# Refining a minibinder against a Streptococcaceae Ig domain-containing protein

The target is an Ig domain-containing protein from Streptococcaceae.

Target sequence: MITADDATVTEKAPISPIPVTVTDEDDDTIAIDPNDVTGLPDGLAYNPATEAIEGTPTVSDWGTTEESRDFPVEIKATDGAGNEATKTITITVQRDTDGDGDPDVTDPDDDGIKDEDDKNPKTDT

Starting binder sequence: SRYMLEKMKDILEMQIILLKEEINKRMNAAPQDPKTQKEVSMMVKMLRMLKMMLKKVKKALAQ

Backbone model:
Amino acid sequence: MITADDATVTEKAPISPIPVTVTDEDDDTIAIDPNDVTGLPDGLAYNPATEAIEGTPTVSDWGTTEESRDFPVEIKATDGAGNEATKTITITVQRDTDGDGDPDVTDPDDDGIKDEDDKNPKTDT
Amino acid sequence: SRYMLEKMKDILEMQIILLKEEINKRMNAAPQDPKTQKEVSMMVKMLRMLKMMLKKVKKALAQ
Repeated sequence: MITADDATVTEKAPISPIPVTVTDEDDDTIAIDPNDVTGLPDGLAYNPATEAIEGTPTVSDWGTTEESRDFPVEIKATDGAGNEATKTITITVQRDTDGDGDPDVTDPDDDGIKDEDDKNPKTDT
Repeated sequence: SRYMLEKMKDILEMQIILLKEEINKRMNAAPQDPKTQKEVSMMVKMLRMLKMMLKKVKKALAQ
């Protein structure tokens, strides 16, 4: 059995690793190939040494009013005999236009410029 | 002999640890690189094989 939960992460920041493990104690020969974890947002990858999805996600094509995007991720696990199991989770990537680690939805006045930059009108962007 | 099985168990456990360390290095350095993905895919196949061998040795030691 593949154990993994849906997760919400913020673009342009390293995520808290998302554990992806196999819980079948009768078959301890299972290891997940990172190529068998598909649909990940750019910047994320499965690390079979830590058994987790890791990295810094990015989305290059946000819609004008889009604040988050759901990514259906398929996980395939193969045992030593070649038997396969699959699971799908949803990773939601929250838009973070200025890359400050806070999603845009938590700062609704944020136009991609932090307040300290707005207070220096003699310095152009 | 039991002595040889215990030695095989220790060697296999160490090989698994070392293989995982190498996988982690590759994944931390360039996780999105196709060369890394190909190399780690081969290492995962080896990891499954080592785990299978370790399972057999552990089963023999339990008898």

All structures and binding outcomes described here are computed predictions, not laboratory measurements.

## The two helices

Round 1 makes three changes in binder helix 2: Gln37Asn, Val44Leu and Lys51His. The variant's predicted binding is weaker than that of the starting design, which remains the template, the best design so far and the basis for the next round.

Asn37 gains a hydrogen bond to target Asn35. However, Val44 rests against target Ala31, Asp33 and Pro48, whereas leucine keeps only Pro48, and His51 lacks the lysine's hydrogen bond to the backbone of target Ile30. These losses may outweigh the gain.

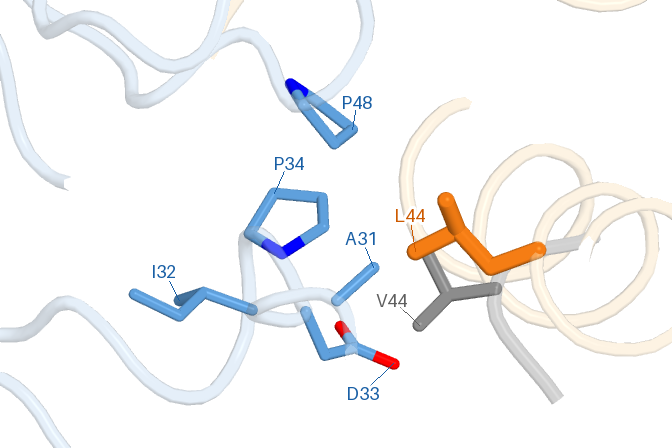
Val44Leu, with the old side chain in gray, the new one in orange, and target residues including Ala31, Asp33 and Pro48 in blue. Throughout, dashed lines are the polar contacts of just the one model drawn; the text follows the consensus of the predictions, so the two can differ.

Round 2 tries Asn28Lys in helix 1, and the predicted effect on binding is positive. Asparagine only grazes target Asn47 and Glu54, while the longer, positively charged lysine forms a salt bridge with Glu54, the likely source of the gain. Lys28 joins the template.

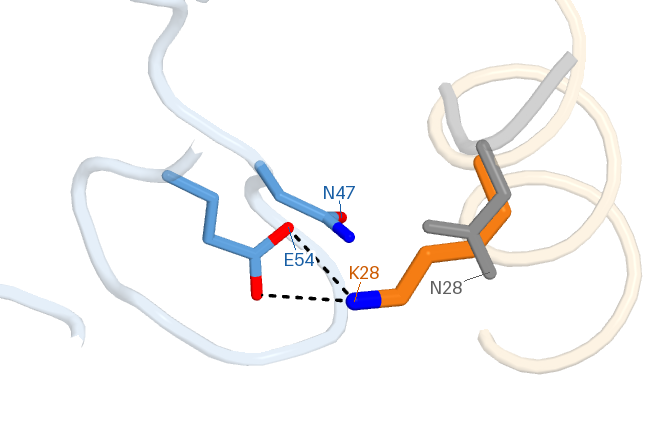
Asn28Lys beside target Asn47 and Glu54.

Round 3 combines Met27Trp in helix 1 with Gln37Glu and Arg48His in helix 2. In silico, these should lower affinity sharply.

In the template, Met27 lies against target Pro34 and Asn47, Gln37 makes little contact, and Arg48 hydrogen-bonds to the backbone of target Ala31 and Thr78. The variant cannot be placed reliably on the target, so tryptophan's bulk, glutamate's charge and histidine's short reach are only possible causes.

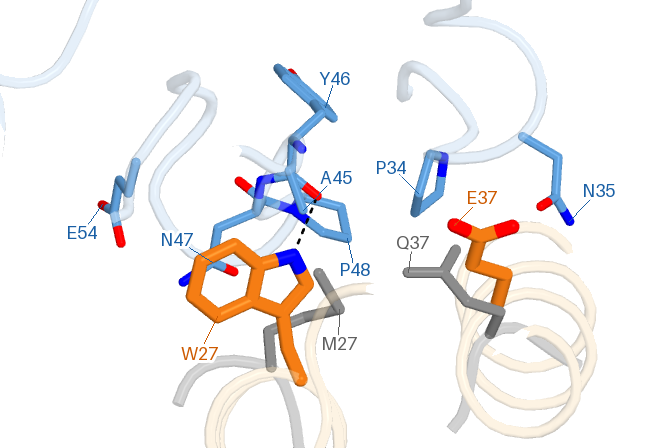
Met27Trp and Gln37Glu near target Pro34, Asn35 and Asn47.

## Helix 2 and the target loops

Round 4 introduces Ser41Arg, which is predicted to lower binding. The small serine hydrogen-bonds to target Asp33, whereas arginine merely brushes it despite the complementary charge. Binder Arg48 gains a salt bridge with target Asp36 but leaves target Thr78, suggesting that a long side chain at 41 disturbs its neighbors.

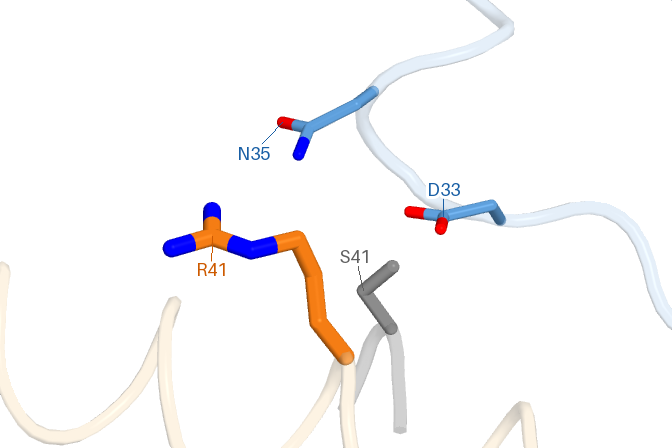
Ser41Arg beside target Asp33 and Asn35.

In round 5, with Met52Leu in place, modelled binding is about the same as for the template. Leucine keeps the methionine's contact with target Thr29 but loses Gly80, which therefore seems dispensable. The template retains Met52.

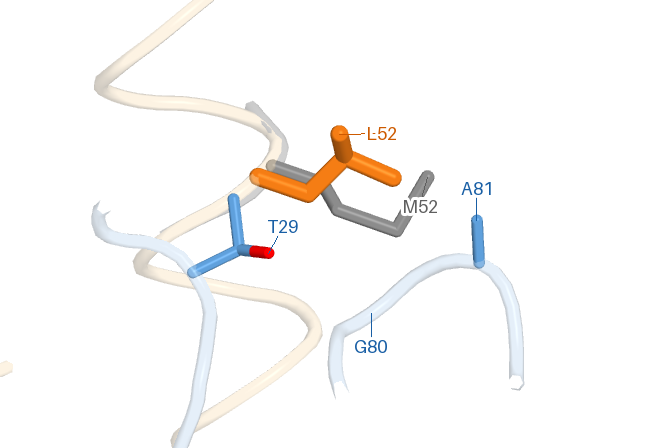
Met52Leu near target Thr29, Gly80 and Ala81.

Round 6 assesses Val44Leu, Leu47Trp and Arg48Leu together, and predicted binding is weaker than the template's. Leu44 keeps the valine's contacts this time, but Trp47 loosens the packing that Leu47 makes with target Ala31. Leu48 lies along target Thr29, Ile30 and Ala31, yet its hydrocarbon side chain cannot replace the arginine's hydrogen bonds. No single change can be assigned the loss.

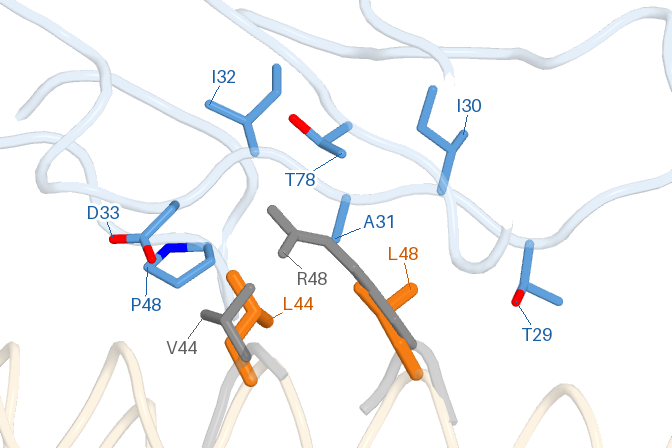
Arg48Leu and Val44Leu with target Thr29 through Asp33, Pro48 and Thr78.

Round 7 makes the change Gln37Arg, and its computed effect on binding is positive. Glutamine scarcely reaches target Pro34 and Asn35. Arginine settles against Pro34 and hydrogen-bonds to its backbone and to Asn35, so its length and hydrogen-bond donors appear to suit this loop. Arg37 is carried forward.

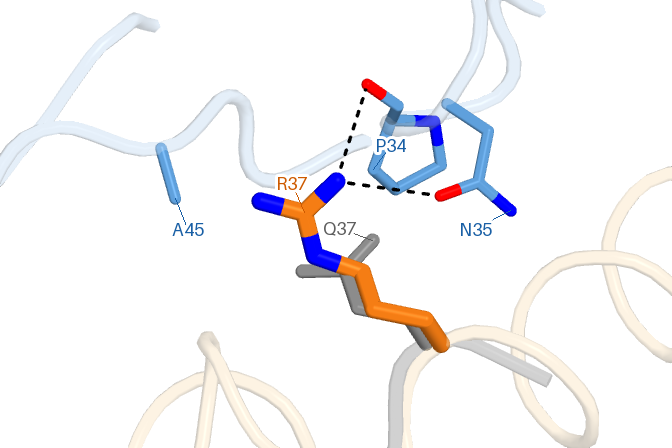
Gln37Arg near target Pro34, Asn35 and Ala45.

Round 8 tests Arg48Tyr, which in silico should lower affinity greatly. The ring rests on target Thr29 and Gly80, giving up the arginine's hydrogen bonds to the backbone of Ala31 and Thr78. Binder Leu47, Lys51 and Met52 also lose contacts. A new salt bridge from binder Lys55 to target Asp27 apparently cannot compensate.

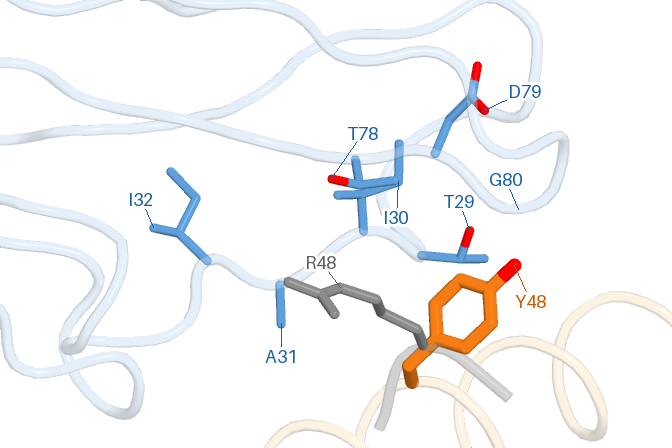
Arg48Tyr among target Thr29, Ala31, Thr78 and Gly80.

## Both helices at the central patch

Round 9 introduces Gln15Glu and Asn24Asp in helix 1 with Arg37Asn in helix 2, a combination expected to lower binding substantially. Position 15 makes no lasting contact in either form, and Asp24 preserves the hydrogen bond to target Asn47. Asn37 loses the arginine's hold on target Pro34 and Asn35, while binder Arg48 leaves target Thr78 and Asp79. A more negative binder may also suit this acidic target poorly, though these effects cannot be separated.

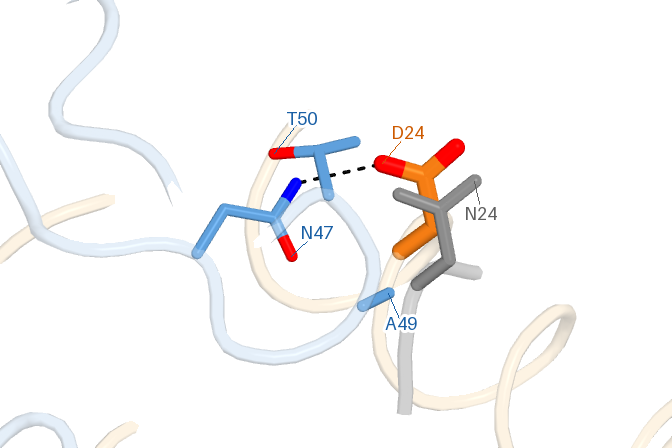
Asn24Asp beside target Asn47, Ala49 and Thr50.

In round 10, with Lys51Arg in helix 2, predicted binding is about level with the template's. Both long, basic side chains lie against target Thr29 and donate a hydrogen bond to the backbone of Ile30, which probably explains the tie. Lys51 stays.

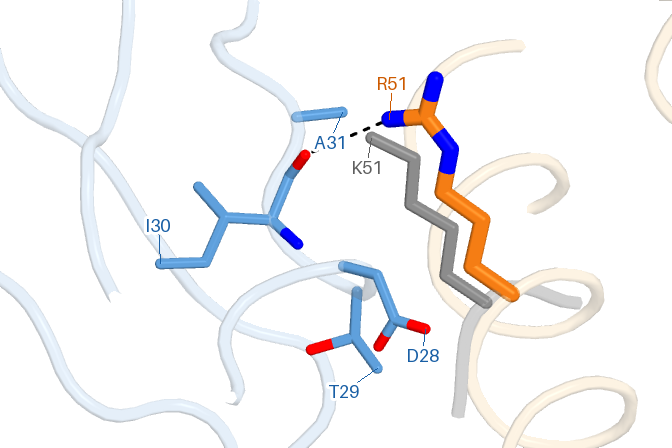
Lys51Arg alongside target Asp28 through Ala31.

Round 11 assesses Ile23Asn in helix 1 with Val44Leu and Arg48Glu in helix 2, and computed binding is far weaker than the template's. No dependable bound arrangement emerges. Plausibly, asparagine is a poor substitute for the nonpolar Ile23 against target Pro48 and Ala49, and glutamate cannot donate hydrogen bonds as Arg48 does, but each change's share is unknown.

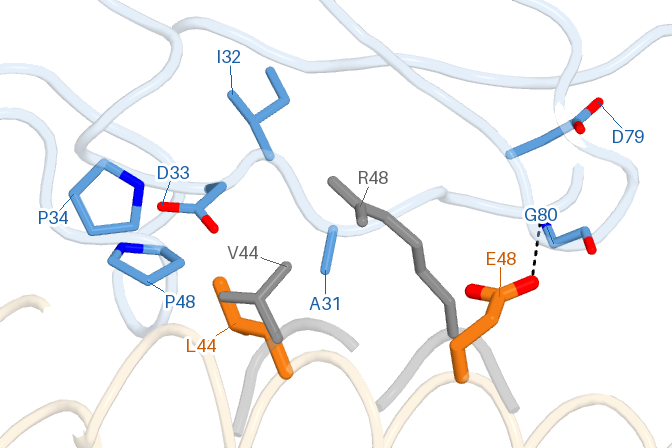
Arg48Glu and Val44Leu near target Ala31, Asp33, Pro48 and Asp79.

Round 12 tries Leu47Arg in helix 2, and the predicted effect is strongly negative. Leucine sits against target Ala31, whereas arginine only skims target Pro48. Binder Met27, Val44 and Arg48 lose contacts too, suggesting that a long, charged side chain here unsettles the surrounding packing.

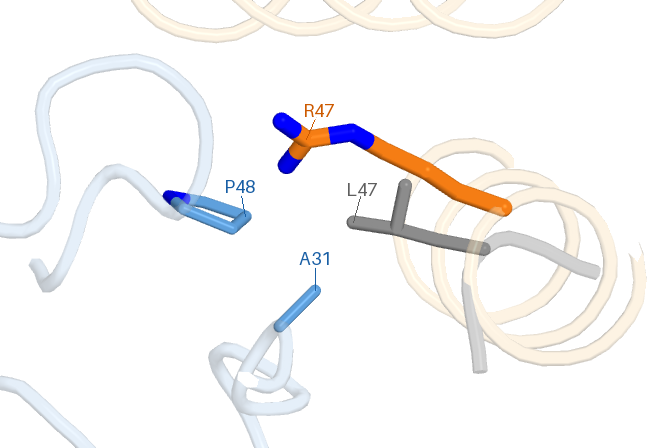
Leu47Arg with target Ala31 and Pro48.

## The binder loop and its flanking helices

Round 13 combines Gln32Asn and Asp33Glu in the binder's loop with Leu61Ile near the end of helix 2. In silico, these should raise affinity.

The contacts do not explain why. Asn32 loses the glutamine's hydrogen bond to the backbone of target Leu44, and binder Arg37 loses its bond to the backbone of target Pro34. Binder positions 33 and 61 have no persistent contact before or after. All three changes enter the template.

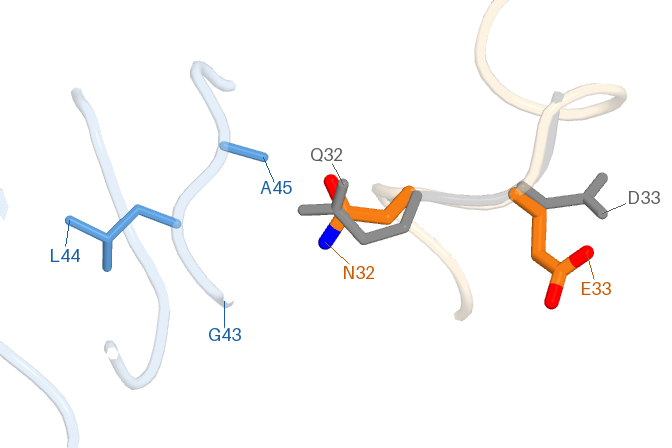
Binder changes Gln32Asn and Asp33Glu with target Gly43, Leu44 and Ala45.

Round 14 introduces Ser41Arg into this newer template, and it is again predicted to lower binding. Arginine now leans on target Asp33 but still lacks the serine's hydrogen bond, and binder Val40 parts from target Pro48. The repeat suggests that fit matters more than charge here.

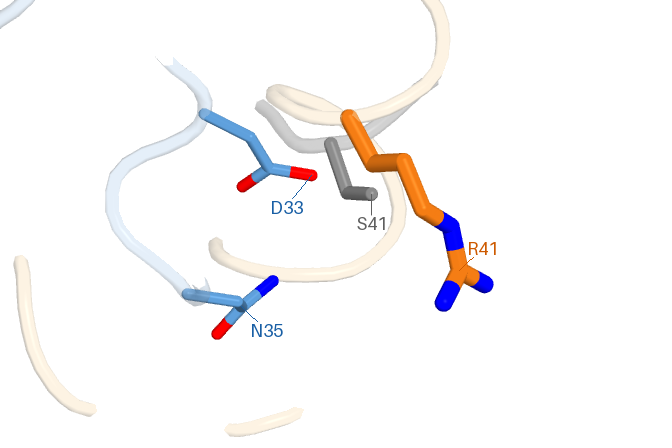
Ser41Arg near target Asp33 and Asn35.

In round 15, with Glu13Lys in helix 1, modelled binding is about the same as for the template. Neither side chain engages the target steadily, so the charge reversal is probably too remote to matter. Glu13 stays.

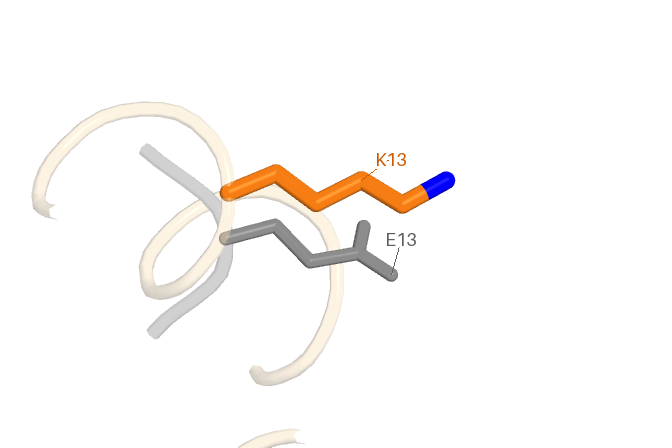
Glu13Lys, with no target residue close enough to draw.

## Helix 2 and the target backbone

Round 16 assesses Asp10Glu in helix 1 with Arg37Lys and Arg48Lys in helix 2, and predicted binding is weaker than the template's. Position 10 stays clear of the target. Lys37 loses the hydrogen bond to target Asn35, and Lys48 touches target Ala31 without bonding to its backbone. Every charge is preserved, which points to side-chain shape and hydrogen bonding.

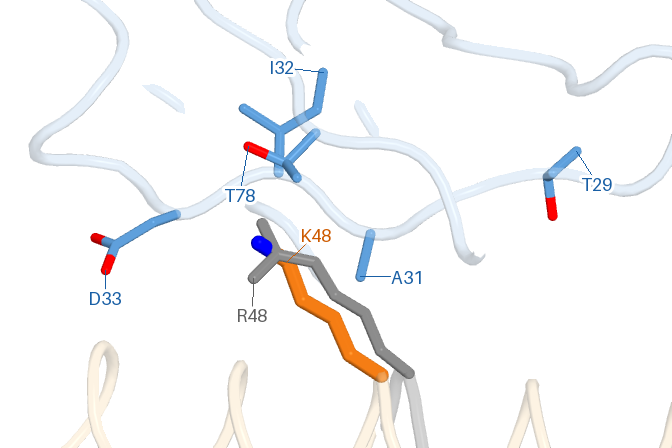
Arg48Lys near target Thr29, Ala31 and Thr78.

Round 17 tests Arg48Lys alone, and its computed effect is strongly negative. Lysine keeps the hydrogen bond to the backbone of target Ala31 but loses Thr78, while binder Val44, Leu47 and Lys51 also shed contacts. Arginine's broad guanidinium group may help seat this whole stretch of helix. The contacts leave it unclear why the loss is larger than in round 16.

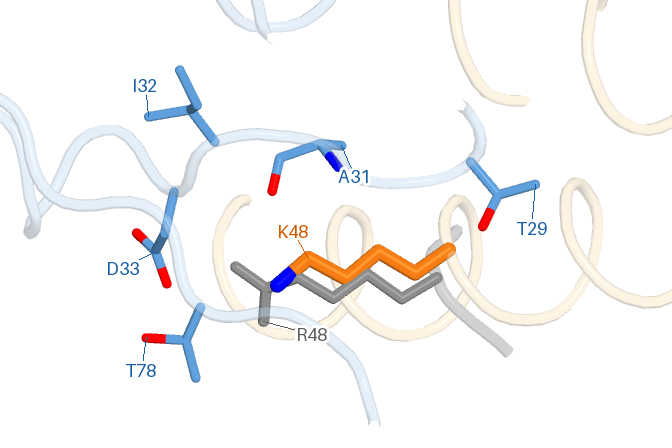
Arg48Lys with target Ala31, Asp33 and Thr78.

## The whole interface

The best design is the template from round 13, carrying Asn28Lys, Gln32Asn, Asp33Glu, Gln37Arg and Leu61Ile. It is predicted to bind far better than the starting design, and its interface is modelled with confidence.

Final binder sequence: SRYMLEKMKDILEMQIILLKEEINKRMKAAPNEPKTRKEVSMMVKMLRMLKMMLKKVKKAIAQ

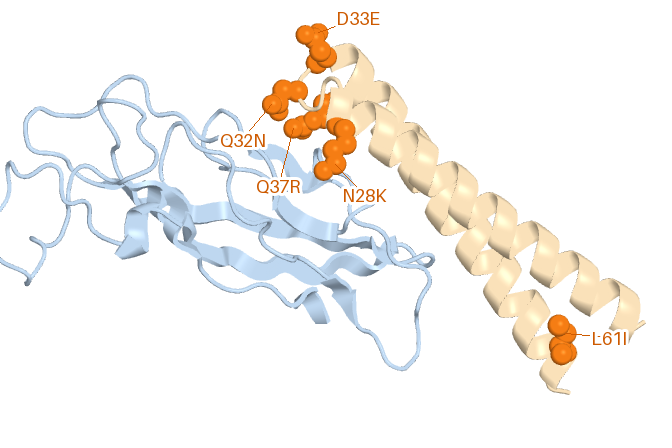
The final complex, with the target in pale blue, the binder in pale orange and side chains that differ from the start as orange spheres.

The predictions favor basic side chains where they reach a specific partner: lysine at binder position 28 for target Glu54, arginine at 37 for target Pro34 and Asn35, and arginine at 48 for target Ala31 and Thr78. Every variant that replaces Arg48 fares worse. Binder position 51 accepts lysine or arginine, and 52 accepts methionine or leucine.

They also favor keeping the small Ser41 for target Asp33 and the nonpolar Leu47 for target Ala31. Binder Ile23, Met27, Val40 and Val44 cover the patch around target Pro34 and Pro48, and binder Asn24 hydrogen-bonds to target Asn47, although none of these positions is tested alone.

Although the target is acidic, positive charge by itself brings no predicted benefit at the remote position 13. The changes to avoid are arginine at 41 or 47, replacement of Arg48 even by lysine, and probably shorter or acidic side chains at 37.